# Designing a minibinder for a TfoX/Sxy family protein

The target is a TfoX/Sxy family protein from Rhodospirillales, possibly a single domain of it.

Target sequence: MARDKTSPLFPGVGPVTEQRLIAVGIGDLAALRKLGAAKAYQRLKFRYDKAVTLNALYGLEAVLLGCHWQAIPSARKDALKKAVRDSERDQGR

Starting binder: MKLFTEKEIEEIIKEADKILEKYSKKEEARKALIELGKDKYGAYYPYVEEVAENLADLFITYRGNKKVLIKAIKDFEKDLKDDEEFNN

The two are predicted to dock like this:
Amino acid sequence: MARDKTSPLFPGVGPVTEQRLIAVGIGDLAALRKLGAAKAYQRLKFRYDKAVTLNALYGLEAVLLGCHWQAIPSARKDALKKAVRDSERDQGR
Amino acid sequence: MKLFTEKEIEEIIKEADKILEKYSKKEEARKALIELGKDKYGAYYPYVEEVAENLADLFITYRGNKKVLIKAIKDFEKDLKDDEEFNN
């Protein structure tokens, strides 16, 4: 996740991530919060594939929590990964 | 994905510290730290930009705290490994 620059639409999000979120239909922090980090990551991963890693998932959650991306607890990382897998299963993936 | 030994991580930290001492402007230091990360991890992770940016952040955030920085880098490497397993 980029840092040191803050978007009015996505406080705490860098310009590349902002551009990608907008490109996949997530227009501001409120929209990101409503959708959640797991589903936002899935849109990014579908569109950008190998350029998007689990670090993006953790970074999106960190933005929503208002903390540094390294501060996400292991249990929450596990829950995020499970949420991604559960969403894939529900979509027949 | 290569997991570096603690000794190798200490050597990388020494290189990062030299960069932080060499550049008085934070933006210049950050750019050089990004290039260091690309040099160390670029052969092992084809989309290395995100990796290098995260590593630069760790070097700056934990500057002067070698023990904490070693742990942070090891934890970051585990996350990179988890990504490979999760997405492959």

All structures and binding effects here are computed, and only experiments could confirm them.

## Trial 1

What does p.Val48Ile + p.Asp57Glu + p.Phe86Leu do to the binder? Val48 has no steady contact, Asp57 hydrogen-bonds to target His68 and Trp69, and Phe86 rests against target Leu54, Lys81, Val84 and Arg85.

The modelled interaction gets weaker, with no reliable pose. Leucine may underfill the ring's space, or glutamate may overreach.

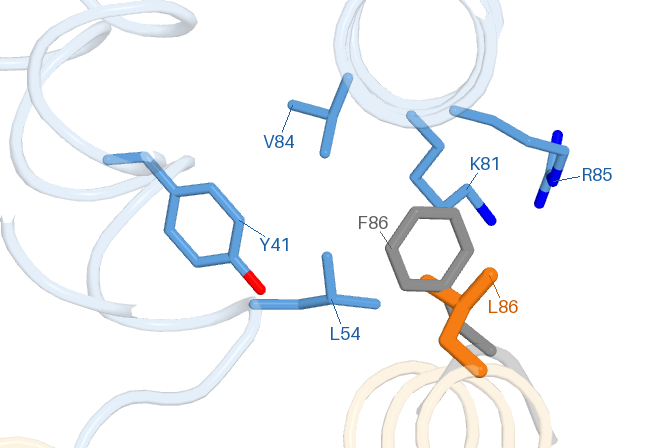
p.Phe86Leu near target Leu54 and Val84, with the old side chain gray, the new orange and target residues blue. In every panel, a dashed line is a polar contact in that particular model; only those that persist from model to model count as bonds in the text.

## Trial 2

How does p.Tyr45His + p.Asp57Pro + p.Tyr62Phe + p.Phe86Tyr fare? Besides the Asp57 and Phe86 contacts, Tyr62 grazes target Gln70, while Tyr45 has no partner.

The binder's placement becomes uncertain and the modelled interaction gets weaker. Proline is one suspect, since it cannot replace aspartate's hydrogen bonds and may distort helix 3.

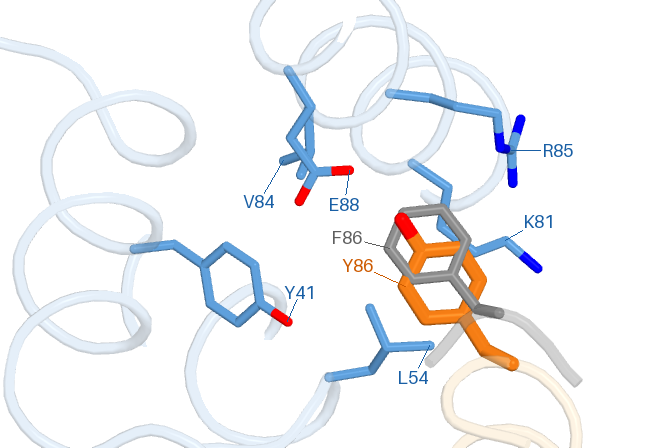
p.Phe86Tyr near target Leu54 and Arg85.

## Trial 3

What about p.Arg30Gln + p.Leu80Val + p.Asp83Lys? Arg30 has no steady contact and Leu80 brushes target Asn55. Asp83 lies against target Thr53 and Leu54, hydrogen-bonding to the Leu54 backbone.

The modelled interaction gets weaker, leaving no dependable pose. Lysine's side chain cannot accept a hydrogen bond, which may contribute.

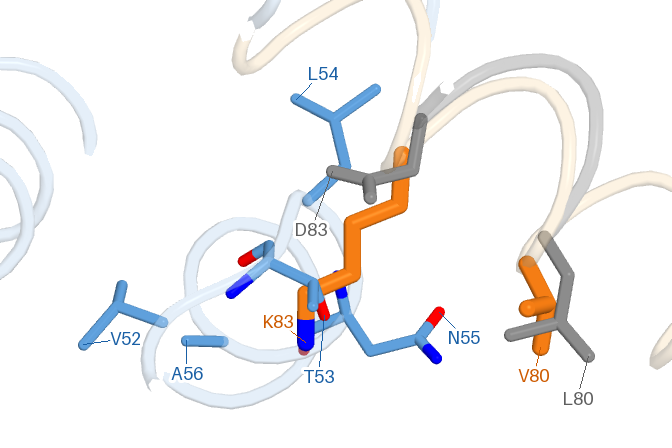
p.Asp83Lys + p.Leu80Val overlaid on the parent pose, near target Thr53 and Asn55.

## Trial 4

Binder Asn87 hydrogen-bonds to target Tyr41. What happens with p.Asn87Tyr?

This mutation alone makes the modelled interaction weaker and the pose unreliable. The ring is probably too long to reproduce the small amide's bond.

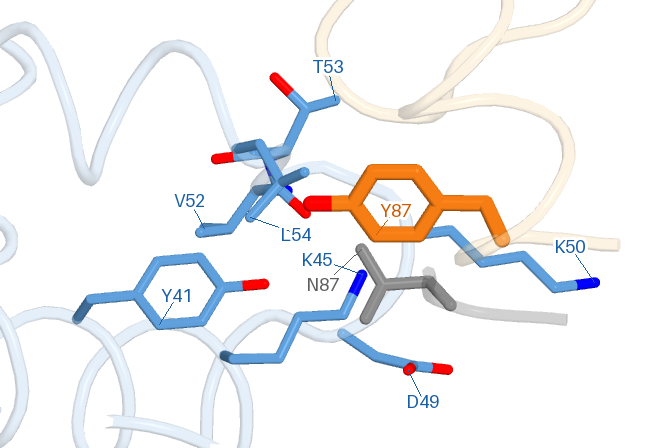
p.Asn87Tyr overlaid on the parent pose, near target Tyr41.

## Trial 5

What follows from p.Leu80Asn + p.Asp82Glu + p.Phe86Met? Leu80 skims target Asn55, Asp82 forms a salt bridge with target Lys81, and Phe86 covers the target's Leu54 patch.

Again the modelled interaction gets weaker, without a trustworthy pose. Glutamate keeps the charge, but flexible methionine may replace a flat ring poorly.

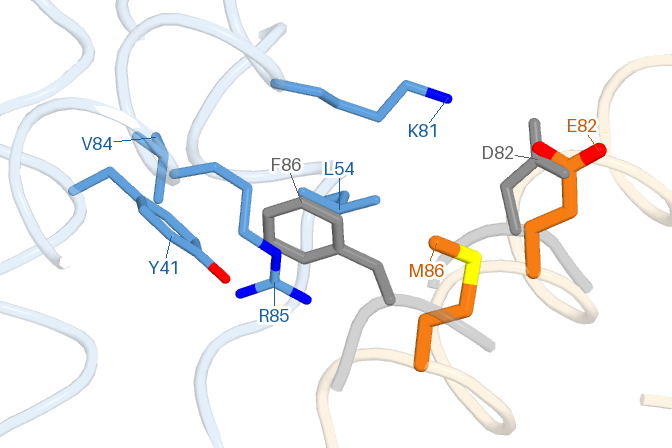
p.Phe86Met + p.Asp82Glu overlaid on the parent pose, near target Lys81 and Val84.

## Trial 6

Binder Asp83 bonds to the backbone of target Leu54. How does p.Asp83Gln compare?

The modelled interaction gets weaker and no clear pose emerges. Glutamine can accept hydrogen bonds, so aspartate's shorter reach or its charge probably matters.

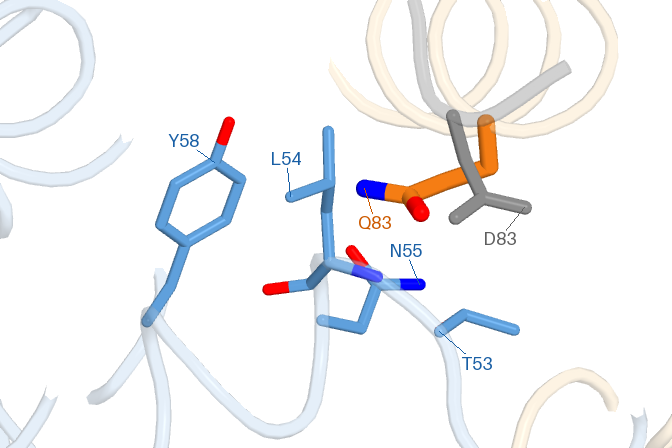
p.Asp83Gln overlaid on the parent pose, near target Thr53 and Leu54.

## Trial 7

What does p.Arg30Tyr + p.Leu58Phe + p.Ala72Leu bring? Arg30 has no partner, Leu58 leans on target Trp69, and Ala72 makes a backbone hydrogen bond with target Gln70.

It brings a weaker modelled interaction and an uncertain pose. Extra bulk at 58 or 72 may crowd this part of the target.

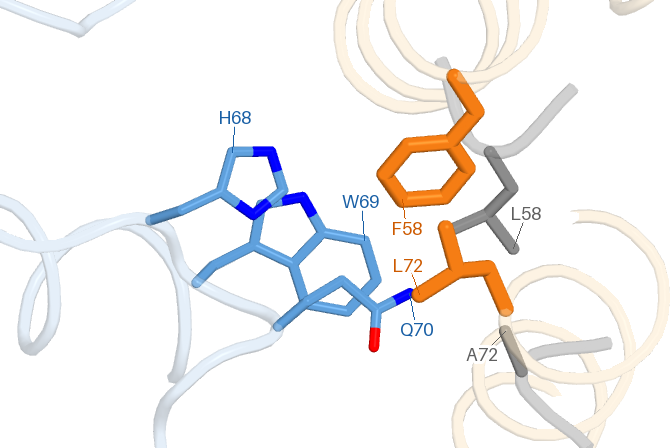
p.Leu58Phe + p.Ala72Leu near target Trp69 and Gln70.

## Trial 8

How about p.Tyr45Trp + p.Glu50Met + p.Tyr62Phe? The tyrosines contribute little contact, while Glu50 hydrogen-bonds to target Thr53 and the target Ala56 backbone.

The modelled interaction gets weaker, with no settled placement. Methionine lacks the carboxylate behind those bonds, a plausible cause.

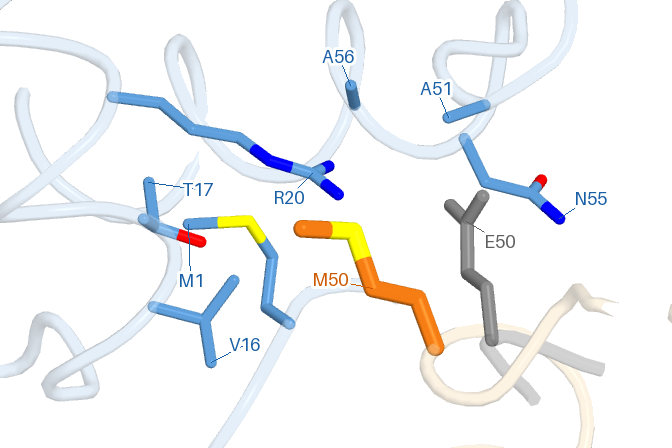
p.Glu50Met overlaid on the parent pose, near target Asn55 and Ala56.

## Trial 9

What comes of p.Glu50Ile + p.Phe76Trp + p.Asp83Glu + p.Phe86Tyr? Glu50, Asp83 and Phe86 engage the target around Thr53 and Leu54, and Phe76 contacts target Trp69.

The pose becomes doubtful and the modelled interaction gets weaker. Blame cannot be assigned, though glutamate, like lysine and glutamine before it, lengthens position 83.

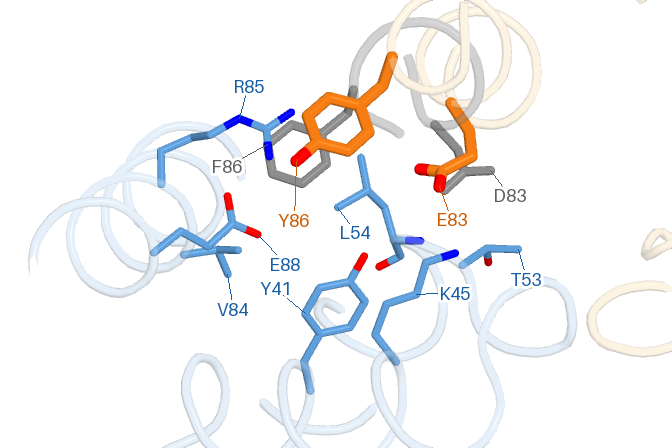
p.Phe86Tyr + p.Asp83Glu overlaid on the parent pose, near target Leu54 and Arg85.

## Trial 10

Tyr47, in a binder loop, touches target Ala51. What does p.Tyr47Pro do?

The modelled interaction gets stronger, and this variant becomes the parent sequence. Pro47 contacts target Ala51 and Thr53, binder Glu50 now nestles against that same Thr53, and binder Phe76 reaches target Asn55. Compact, rigid proline probably steadies the loop and allows a closer fit.

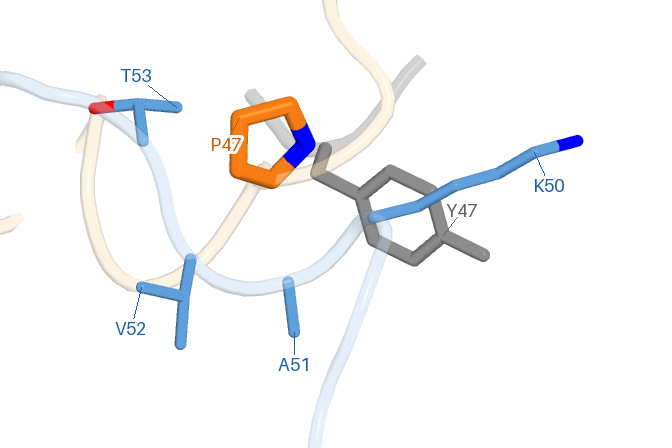
p.Tyr47Pro near target Ala51 and Thr53.

## Trial 11

What results from p.Glu53Asp + p.Thr61Lys + p.Val68Glu? Binder Glu53 grazes target Val16, Thr61 grazes target His68, and Val68 has no steady contact.

The modelled interaction gets stronger, so all three mutations join the parent sequence. Lys61 now lies against target His68, while binder Asp53 and Glu68 lack steady partners. Lysine's longer hydrocarbon stem may explain the gain, though it is not tested alone.

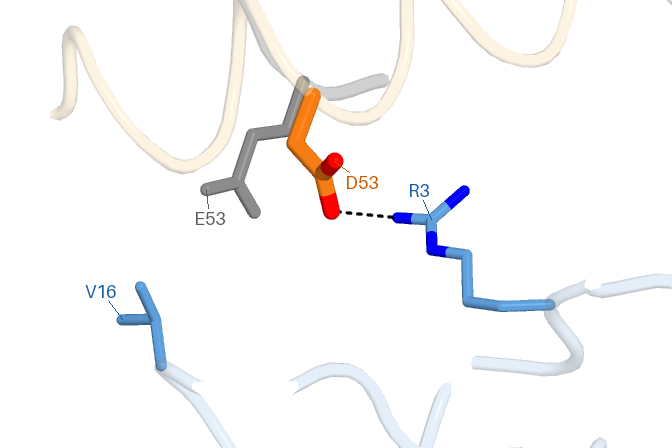
p.Glu53Asp near target Arg3 and Val16.

## Trial 12

Where does p.Asp53Glu + p.Ala72Leu + p.Asp79Gln + p.Phe86Met lead? Binder Asp53 has no partner, Ala72 bonds to target Gln70, Asp79 forms a salt bridge with target Lys77, and Phe86 covers the target's Leu54 patch.

The modelled interaction gets much weaker, and the binder sits differently. Gln79 hydrogen-bonds to target Thr17 and Arg20 and touches target Ala51. Met86 meets target Val13, Gly59 and Val63, while binder Glu53 and Leu72 have no steady contact. Losing several anchors together probably undoes the original arrangement.

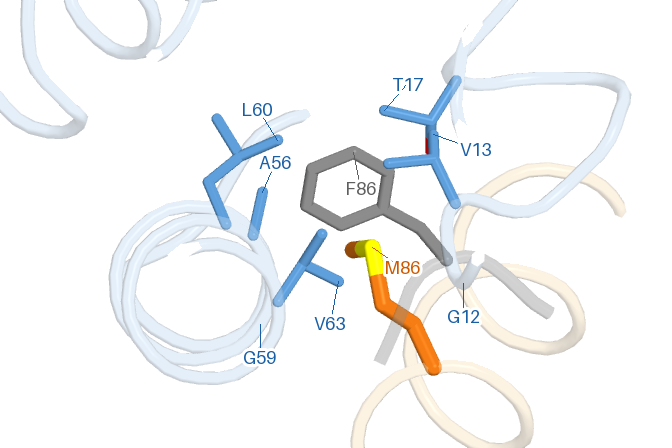
p.Phe86Met near target Val13 and Val63, with the parent overlaid on the new pose.

## Trial 13

How does p.Lys38Ile + p.Glu49Leu + p.Phe76Leu + p.Glu77Asn turn out? Of these binder residues, only Phe76 steadily touches the target, at Asn55 and Trp69.

The modelled interaction gets stronger, and the parent sequence takes all four mutations. Leu49 reaches target Val16, and binder Asp53 settles against target Pro15 and Val16. Leu76 keeps only target Trp69, while Ile38 and Asn77 have no partners. The new hydrophobic contact at 49 is a plausible, unisolated contributor.

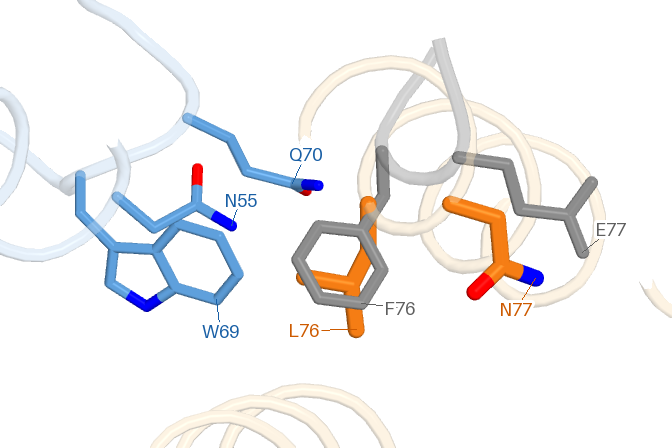
p.Phe76Leu + p.Glu77Asn near target Asn55 and Trp69.

## Trial 14

Asp17, in binder helix 1, has no steady target contact. What is the effect of p.Asp17Asn?

The modelled interaction stays about the same, and the mutation is not kept. Asn17 has no partner either, so this charge seems unimportant.

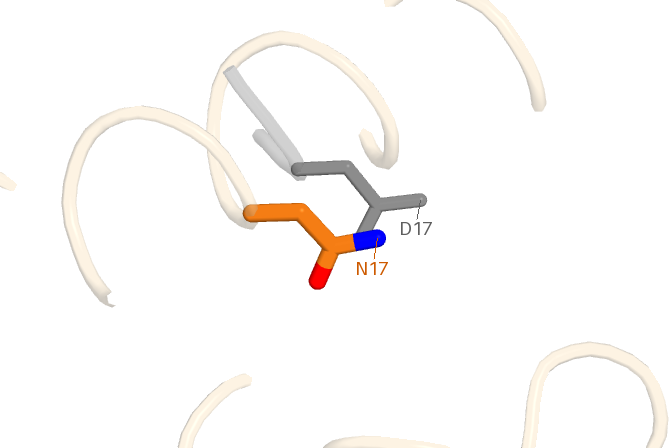
p.Asp17Asn, with no target residue close enough to draw.

## Trial 15

What happens with p.Ile12Leu + p.Ala52Gly + p.Lys66Pro? None of these binder residues steadily touches the target.

The modelled interaction gets much weaker, with no reliable pose. Contacts do not explain this, but glycine in helix 3 and proline in helix 4 could destabilize the fold.

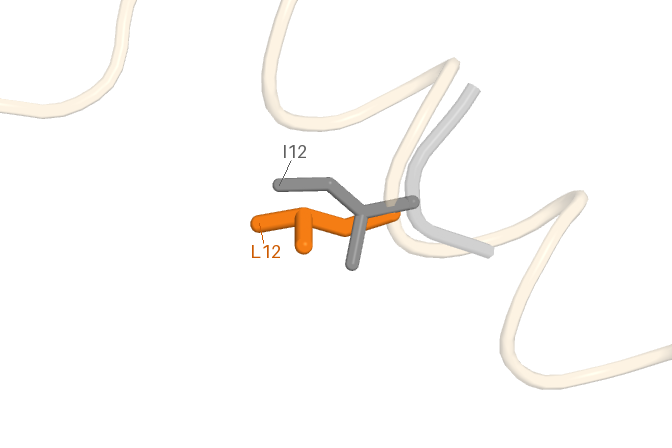
p.Ile12Leu overlaid on the parent pose, with no target residue close enough to draw.

## Trial 16

What does p.Pro46Tyr + p.Glu50Lys + p.Leu58Trp change? Binder Pro46 touches target Lys50, Glu50 hydrogen-bonds to target Thr53, and Leu58 rests on target Trp69 and Gln70.

A much weaker modelled interaction results, and the placement is unresolved. Losing the carboxylate at 50 and adding bulk at 58 both echo earlier losses and may contribute.

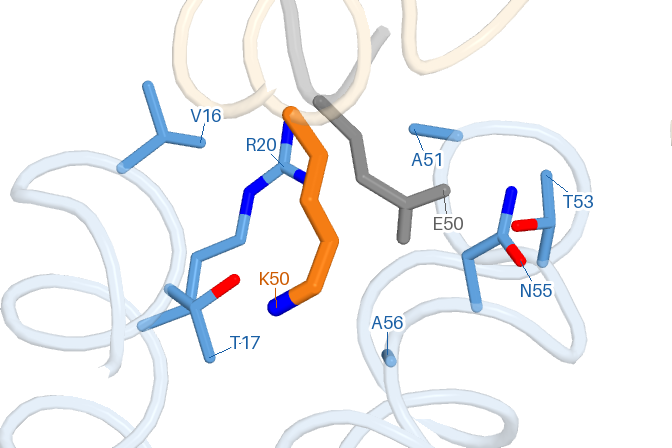
p.Glu50Lys overlaid on the parent pose, near target Arg20 and Thr53.

## Trial 17

How does p.Asp57Asn + p.Lys61Thr + p.Asp75Ser + p.Leu80Phe do? Asp57 bonds to target His68 and Trp69, and Lys61 touches that histidine. Asp75 skims target Gln70, and Leu80 skims target Thr53 and Asn55.

The modelled interaction gets much weaker and no convincing pose remains. Neutralizing 57 while shortening 61 may loosen the hold on target His68.

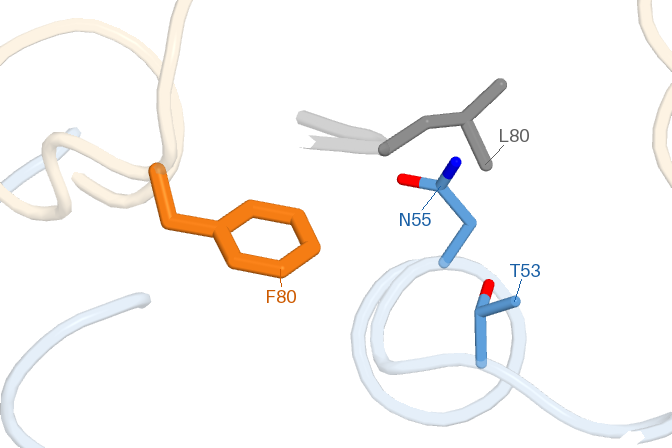
p.Leu80Phe overlaid on the parent pose, near target Thr53 and Asn55.

## Trial 18

What about p.Glu50Thr + p.Ala72Lys + p.Leu80Asp + p.Phe86Tyr? Glu50 and Leu80 meet target Thr53, Ala72 bonds to target Gln70, and Phe86 covers the target's Leu54 patch.

Here the modelled interaction gets much weaker, with an uncertain pose. Threonine may be too short to replace glutamate, though any of the four could contribute.

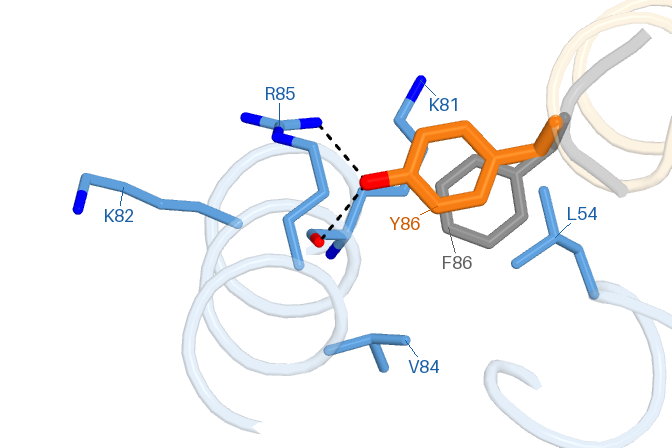
p.Phe86Tyr near target Leu54 and Arg85.

## What the target wants

The best design comes from trial 13 and carries p.Lys38Ile + p.Tyr47Pro + p.Glu49Leu + p.Glu53Asp + p.Thr61Lys + p.Val68Glu + p.Phe76Leu + p.Glu77Asn. Its modelled interaction is much stronger than the starting binder's, and its interface is confidently predicted.

Final binder: MKLFTEKEIEEIIKEADKILEKYSKKEEARKALIELGIDKYGAYYPPVLEVADNLADLFIKYRGNKKELIKAIKDLNKDLKDDEEFNN

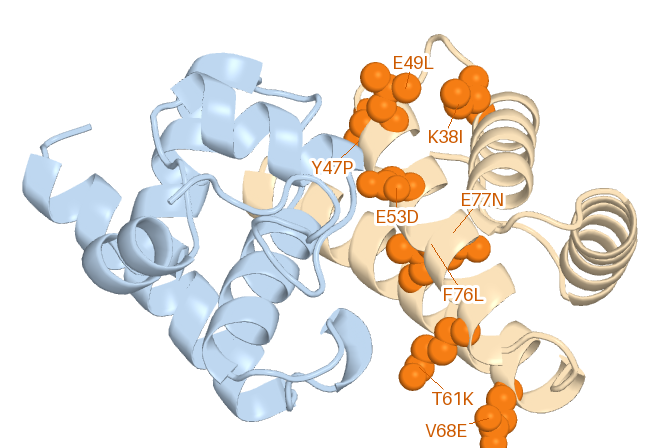
The final complex, with the target pale blue, the binder pale orange and changed side chains as orange spheres.

Along target residues 50 to 54, the predictions favor compact binder Pro46 and Pro47, with the carboxylates of Glu50 and Asp83 hydrogen-bonding to target Thr53 and the Leu54 backbone. Nearby, they favor aromatic Phe86 on the target's Leu54 and Val84 patch, and small, polar Asn87 at target Tyr41.

Around target His68, Trp69 and Gln70, the favored binder offers polar Asn54 and Asp57, medium-sized hydrophobic Leu58 and Leu76, long Lys61 and small Ala72. Acidic Asp79 pairs with target Lys77, while hydrophobic Leu49 and short Asp53 meet target Val16.

Single mutations give the clearest evidence, favoring proline at 47 and arguing against glutamine at 83 and tyrosine at 87. More tentatively, the predictions advise against replacing Glu50, Asp57, Leu80 or Phe86, enlarging 58 or 72, and introducing glycine or proline into the binder's helices.